# Mutational analysis of a nanobody designed against a bacterial Dabb family protein

The site on this bacterial Dabb family protein poses a mixed chemical problem. A helix presents small alanines beside acidic side chains, while a neighbouring strand offers backbone groups among lysines and a glutamate. A binder must cover the nonpolar patch and still accommodate the charges around it. All structures and outcomes described here were computed, and none was measured in an experiment.

Target sequence: MIKHVVFIKIKGAASDDEKLQDLKKLKEALDALAAQISQIKKFEVGINVSDSSSAYDLALIGEFDSKDDLETYRVHPEHKKVLDLISSIKGRTAVVDYEF

Starting nanobody: QVQLVESGGGSVQPGGSLRLSCVVSGYTFSIFAMGWFRQVPGKGLEWVSGILVSSGSTYYADSVKGRFTISQDNAKNTVYLQMNSLKPEDTAMYYCAARRLTEPGFDLEDYWGKGTQVTVSS

Residues are numbered sequentially along each chain, not by an antibody scheme. In the starting model, the binder's CDR1 and CDR2 loops lay on the helix, CDR3 ran along the strand, and framework residues met target Gln36, Glu78 and Lys81. Each variant was made from the incumbent, the best design so far, and compared with it. Mutations always refer to the binder.

(1) F32I replaced a CDR1 phenylalanine that rested against target Asp31 and Ala34. The variant ranked worse and was discarded. No reliable pose emerged, so the cause is uncertain, although a side chain that branches close to the backbone may fit this position poorly.

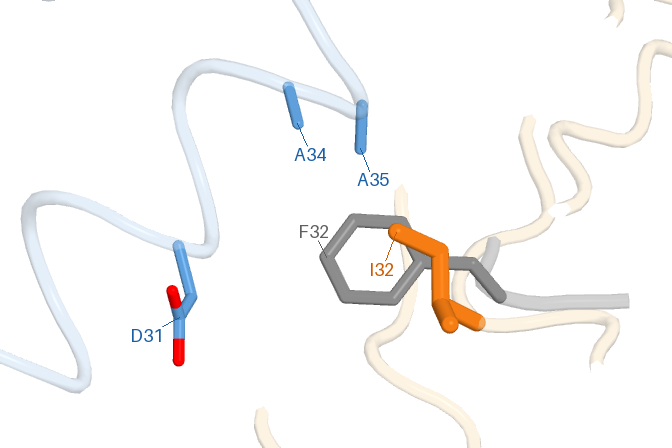
F32I near target Asp31, Ala34 and Ala35, with the old side chain in gray, the new one in orange and target residues in blue. These views use one predicted model apiece and draw its polar contacts as dashes; only those that persist from model to model count as bonds in the text.

(2) S55Y changed a CDR2 serine that hydrogen-bonded to target Glu28. Predicted affinity was far higher, and this variant became the incumbent. Tyr55 lay against target Glu28 and Asp31 and hydrogen-bonded to Asp31, while binder Leu108 gained contact with target Ala34. Tyrosine probably suited this acidic stretch because its ring covers surface while its hydroxyl reaches a carboxylate.

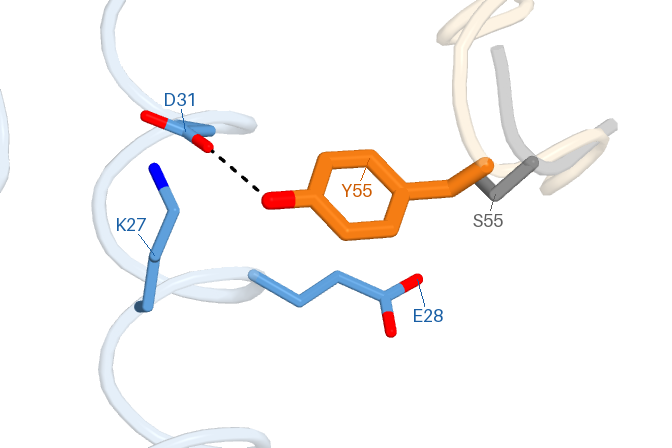
S55Y with target Lys27, Glu28 and Asp31.

(3) F32M altered binder Phe32, which now touched target Asp31, Ala34 and Ala35. The mutation was predicted to be harmless but brought no gain, and it was not kept. Met32 touched only Ala34. A flexible, unbranched nonpolar chain apparently could stand in for the ring.

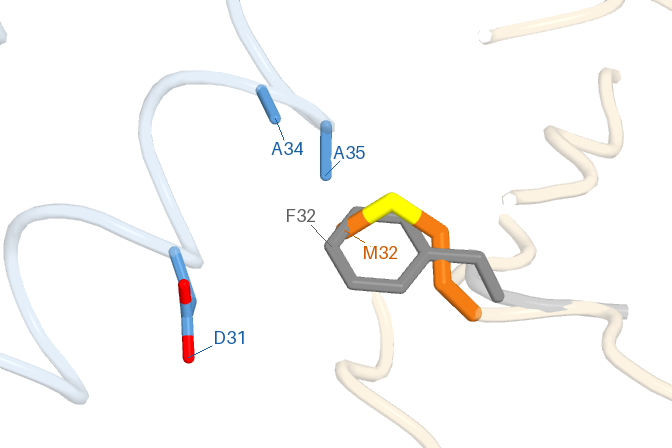
F32M with target Asp31, Ala34 and Ala35.

(4) A33L enlarged a CDR1 alanine that sat against target Ala35. The predicted effect was strongly negative, and Ala33 stayed. The variant could not be placed on the target with confidence. Two alanines in contact imply a close approach, which probably left no room for leucine.

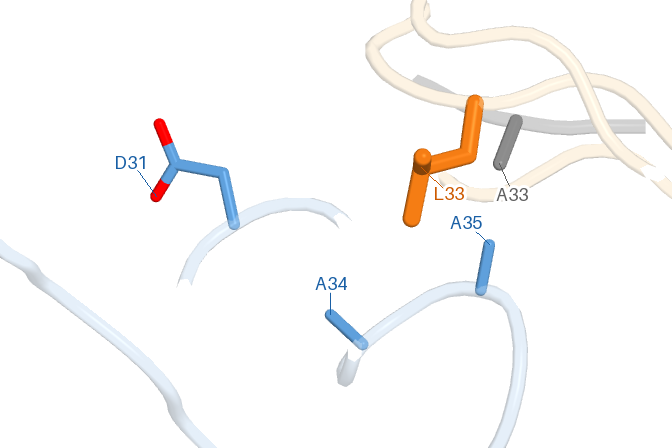
A33L with target Asp31, Ala34 and Ala35.

(5) F106I replaced a CDR3 phenylalanine that leaned on target Glu44 and formed a backbone hydrogen bond with target Phe43. This was predicted to diminish binding and was dropped. Ile106 touched target Lys42, Phe43 and Glu44, but the backbone bond disappeared, as did the contact of binder Leu108 with target Ala34. A flat ring may lie along this strand better than an aliphatic chain.

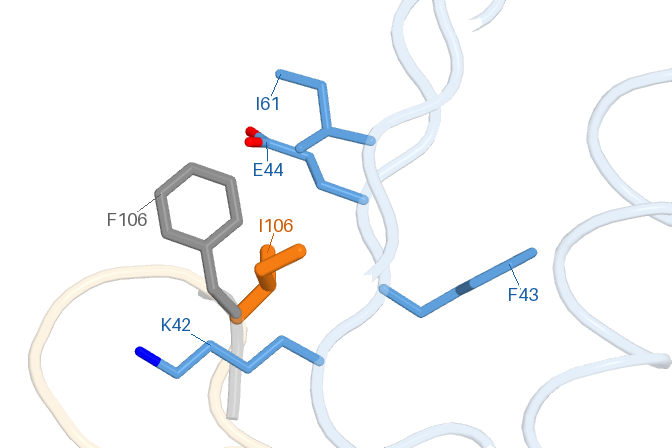
F106I with target Lys42, Phe43, Glu44 and Ile61.

(6) F32G, Y55E and G105P were introduced together. Binder Phe32 had covered target Asp31, Ala34 and Ala35, Tyr55 had engaged target Glu28 and Asp31, and Gly105 in CDR3 had no lasting contact. The variant ranked far worse and was rejected. It yielded no dependable pose. A glutamate facing acidic residues, a lost ring and a stiffened loop were all plausible causes, but they could not be separated.

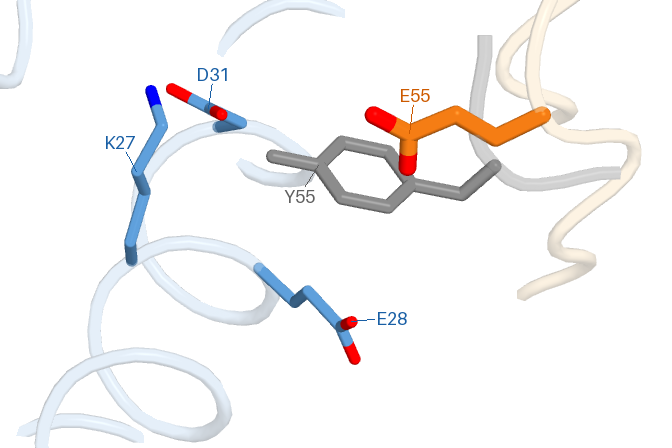
Y55E with target Lys27, Glu28 and Asp31.

(7) F106L put leucine in place of binder Phe106, the partner of target Phe43 and Glu44. Predicted affinity was lower, so phenylalanine remained. Leu106 kept both the backbone bond to Phe43 and the contact with Glu44, so the contacts did not explain the decline. Taken with F106I, the result suggested a preference for the aromatic ring itself.

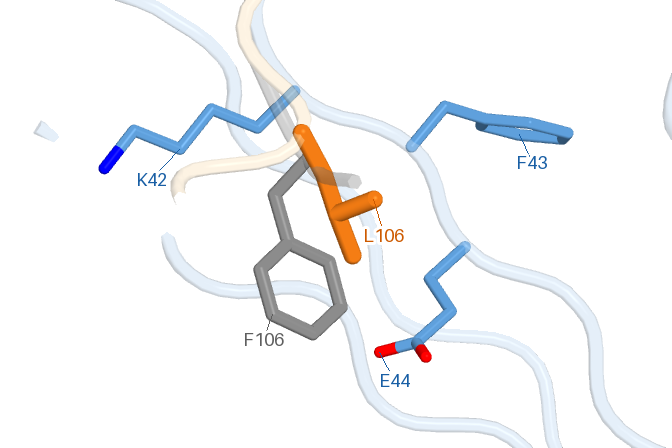
F106L with target Lys42, Phe43 and Glu44.

(8) Y59I removed a CDR2 tyrosine that hydrogen-bonded to target Glu28 and touched Ala32. The ranking was essentially unchanged, and the incumbent stood. Ile59 met target Gln36 instead. Either this contact compensated, or the tyrosine's bond mattered little while binder Ser57 was also available to Glu28.

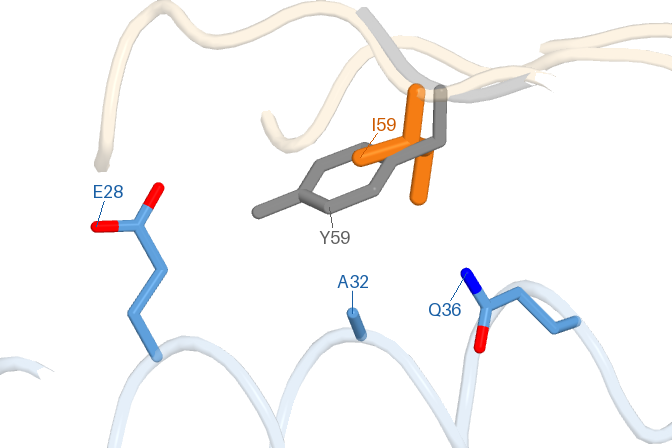
Y59I with target Glu28, Ala32 and Gln36.

(9) Y55R exchanged binder Tyr55, which lay on target Glu28 and Asp31 and bonded to the latter, for arginine. The change was predicted to be very harmful and was not adopted. No well-defined pose was found. Although a cation might seem to suit these acids, charge apparently could not replace the tyrosine's shape, and nearby target Lys27 may have opposed it.

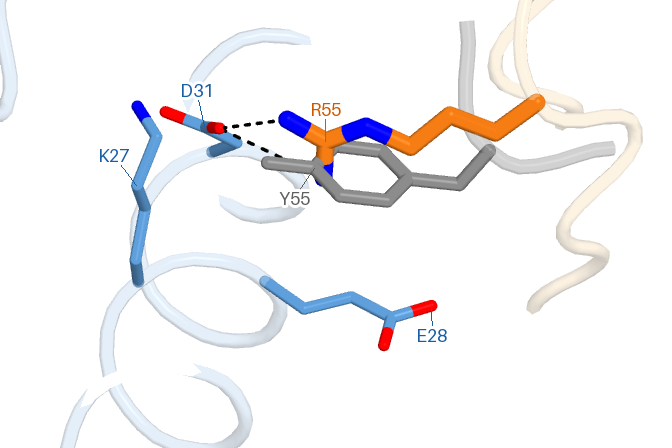
Y55R with target Lys27, Glu28 and Asp31.

(10) L101K changed a CDR3 leucine that only grazed target Phe43. It was predicted to boost binding and joined S55Y in the new incumbent. Lys101 hydrogen-bonded to the backbone of Phe43 and formed a salt bridge with target Glu44, while binder Phe32 lost contact with target Asp31. The gain probably came from giving an underused position a long, charged donor that could reach the strand.

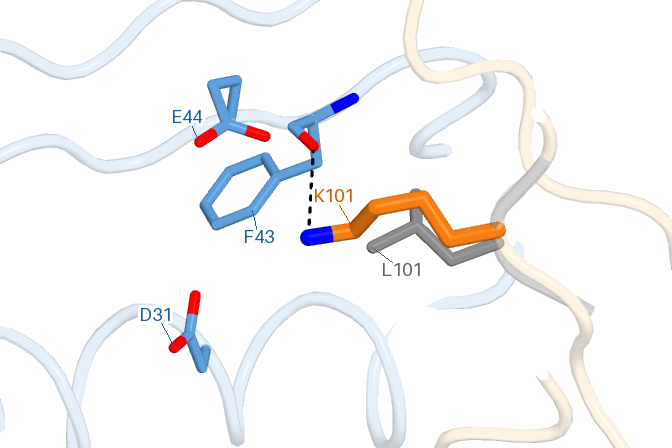
L101K with target Asp31, Phe43 and Glu44.

(11) Y55S restored the original serine in place of the tyrosine that engaged target Glu28 and Asp31. The variant ranked far worse, and Tyr55 was retained. Ser55 hydrogen-bonded to Glu28 but offered neither the packing nor the bond to Asp31. Binder Lys101 evidently did not make the tyrosine dispensable.

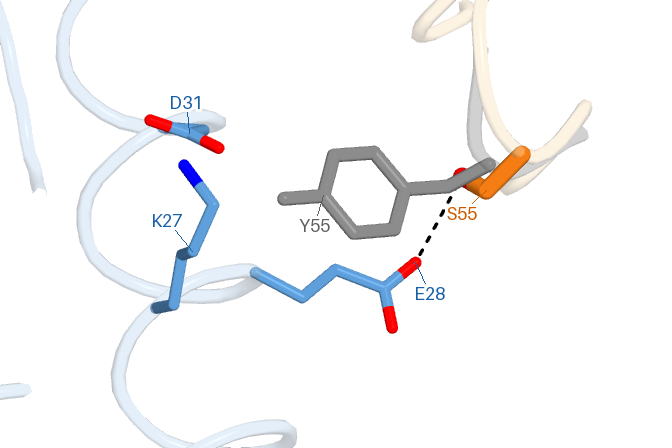
Y55S with target Lys27, Glu28 and Asp31.

(12) S57Y enlarged a CDR2 serine that hydrogen-bonded to target Glu28. Predicted affinity was much lower, and the mutation was set aside. Tyr57 still bonded to Glu28 and also packed against it, and binder Phe106 gained contact with target Lys42. However, binder Tyr59 lost its bond to Glu28 and binder Leu52 lost contact with target Asp31. The bulkier residue probably disturbed the fit of CDR2.

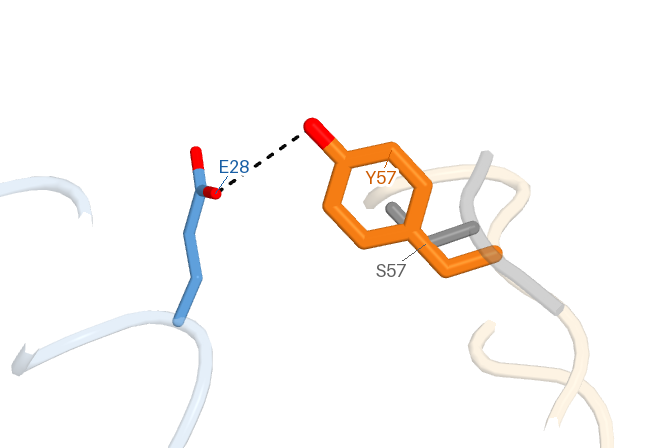
S57Y with target Glu28.

(13) Y55S, F106N and L108I were combined. Binder Tyr55 had engaged target Glu28 and Asp31, and Phe106 had met target Phe43 and Glu44. Leu108 in CDR3 had covered target Ile40 through Phe43, with a backbone bond to Lys41. The predicted effect was strongly negative, and none was carried forward. Ser55 bonded to Glu28, Asn106 added a bond to Glu44, and both CDR3 positions kept their backbone bonds, but Ile108 touched only Lys41 and Lys42. Binder Leu52 shifted from target Asp31 to Glu28, and binder Tyr59 and Arg99 lost bonds to target Glu28 and Ile37, respectively. Y55S alone had caused a large predicted loss, so the other mutations could not be judged.

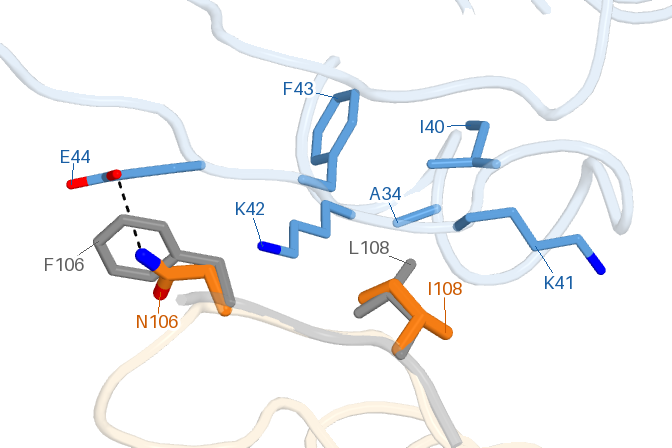
L108I and F106N with target Ala34 and Ile40 through Glu44.

(14) L52I, Y59P and L108E were made together. In CDR2, Leu52 had touched target Asp31 and Ala32, and Tyr59 had engaged target Glu28 and Ala32; in CDR3, Leu108 had covered target Ile40 through Phe43. The combination ranked far worse and was abandoned. Its pose was unresolved. Proline may have distorted CDR2, or glutamate may have been ill suited to nonpolar packing, but no mutation was isolated.

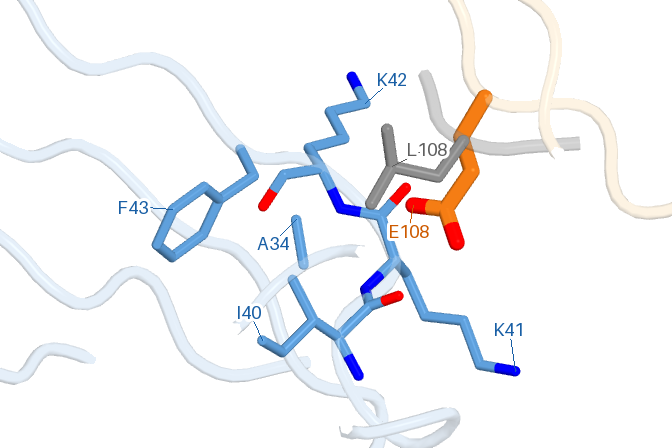
L108E, with the variant laid onto the earlier design's pose, near target Ala34 and Ile40 through Phe43.

(15) S57P replaced binder Ser57, the hydrogen-bond partner of target Glu28. This was predicted to diminish binding greatly, and serine stayed. Pro57 touched Glu28 without bonding to it, and binder Tyr55 no longer packed against that residue. Proline lacks a donor and constrains the backbone. Together with S57Y, this suggested that the position needed a residue both small and polar.

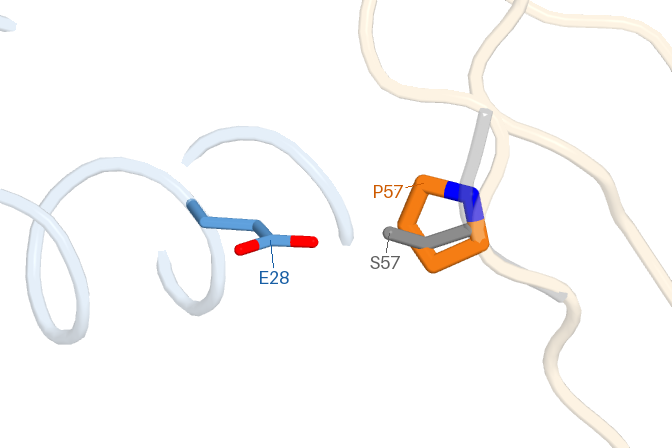
S57P with target Glu28.

(16) F32M was tested in the incumbent carrying Lys101, where binder Phe32 touched target Ala34 and Ala35. The predicted effect was neutral, and phenylalanine was kept. Met32 again contacted only Ala34, supporting the inference that this position did not require a ring.

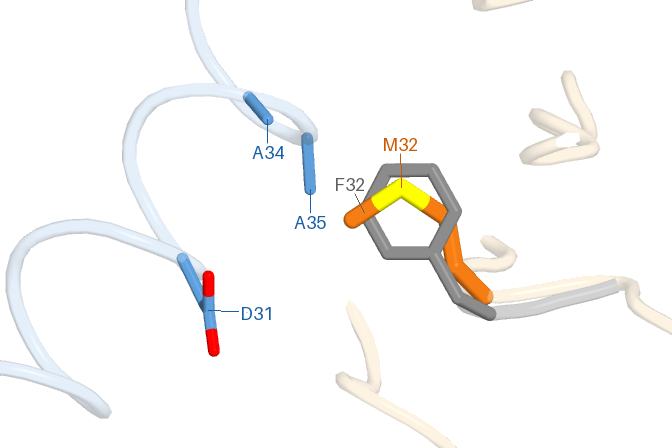
F32M with target Asp31, Ala34 and Ala35.

(17) R99K, D107R and L108I changed CDR3 together. Arg99 had hydrogen-bonded to the backbone of target Ala34, Ile37 and Ile40, Asp107 had formed a salt bridge with target Lys42, and Leu108 had covered target Ile40 through Phe43. The variant ranked better and became the incumbent. Lys99 rested on target Ala35, Arg107 touched Lys42 without a salt bridge, and Ile108 contacted only Lys41, keeping the backbone bond to it. These sparser contacts did not explain the gain, and no single mutation could be credited.

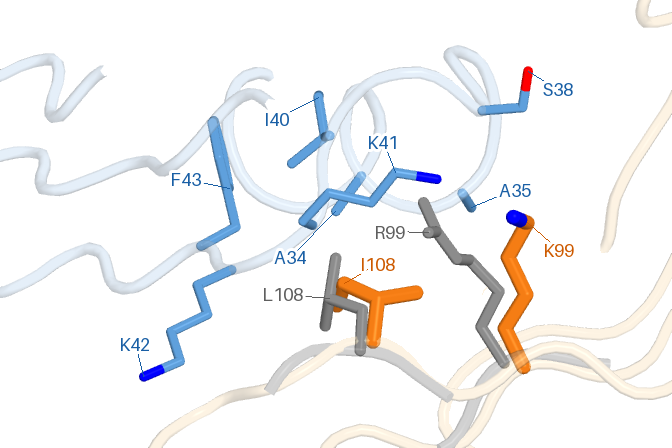
L108I and R99K with target Ala34, Ala35, Ser38 and Ile40 through Phe43.

The best design overall carried S55Y, R99K, L101K, D107R and L108I. It ranked far better than the starting nanobody, and its interface was predicted with confidence.

Final nanobody: QVQLVESGGGSVQPGGSLRLSCVVSGYTFSIFAMGWFRQVPGKGLEWVSGILVSYGSTYYADSVKGRFTISQDNAKNTVYLQMNSLKPEDTAMYYCAAKRKTEPGFRIEDYWGKGTQVTVSS

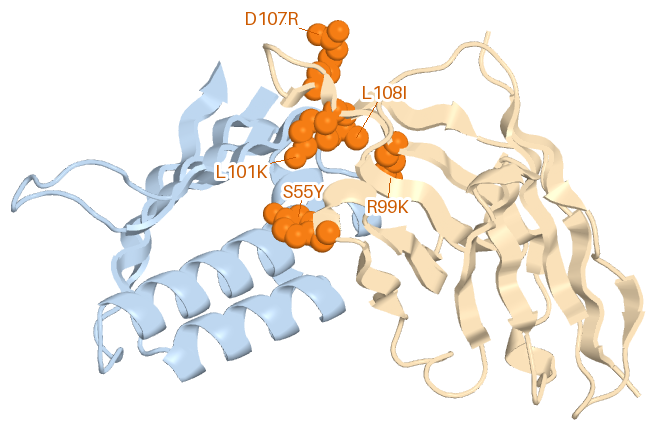
The final complex, with the target in pale blue, the binder in pale orange and side chains that differ from the start as orange spheres.

On the target's helix, the predictions favored tyrosine at binder position 55, covering Glu28 and bonding to Asp31; serine and arginine were poor substitutes. They favored a small donor at binder position 57 over tyrosine or proline, and alanine over leucine at position 33, opposite target Ala35. Binder position 32 accepted phenylalanine or methionine but not isoleucine, while position 59 tolerated isoleucine.

Along the target's strand, the favored designs kept backbone bonds from binder positions 106 and 108 to Phe43 and Lys41, with an aromatic ring at 106 and a branched nonpolar residue at 108. Lysine was preferred at binder position 101, where its bond to the target's Phe43 backbone persisted in the final model although its salt bridge did not. Lys99, Arg107 and Ile108 were supported only as a set. Overall, the predictions favored fitted packing and well-placed donors, and argued against crowding the helix or choosing residues by opposite charge alone.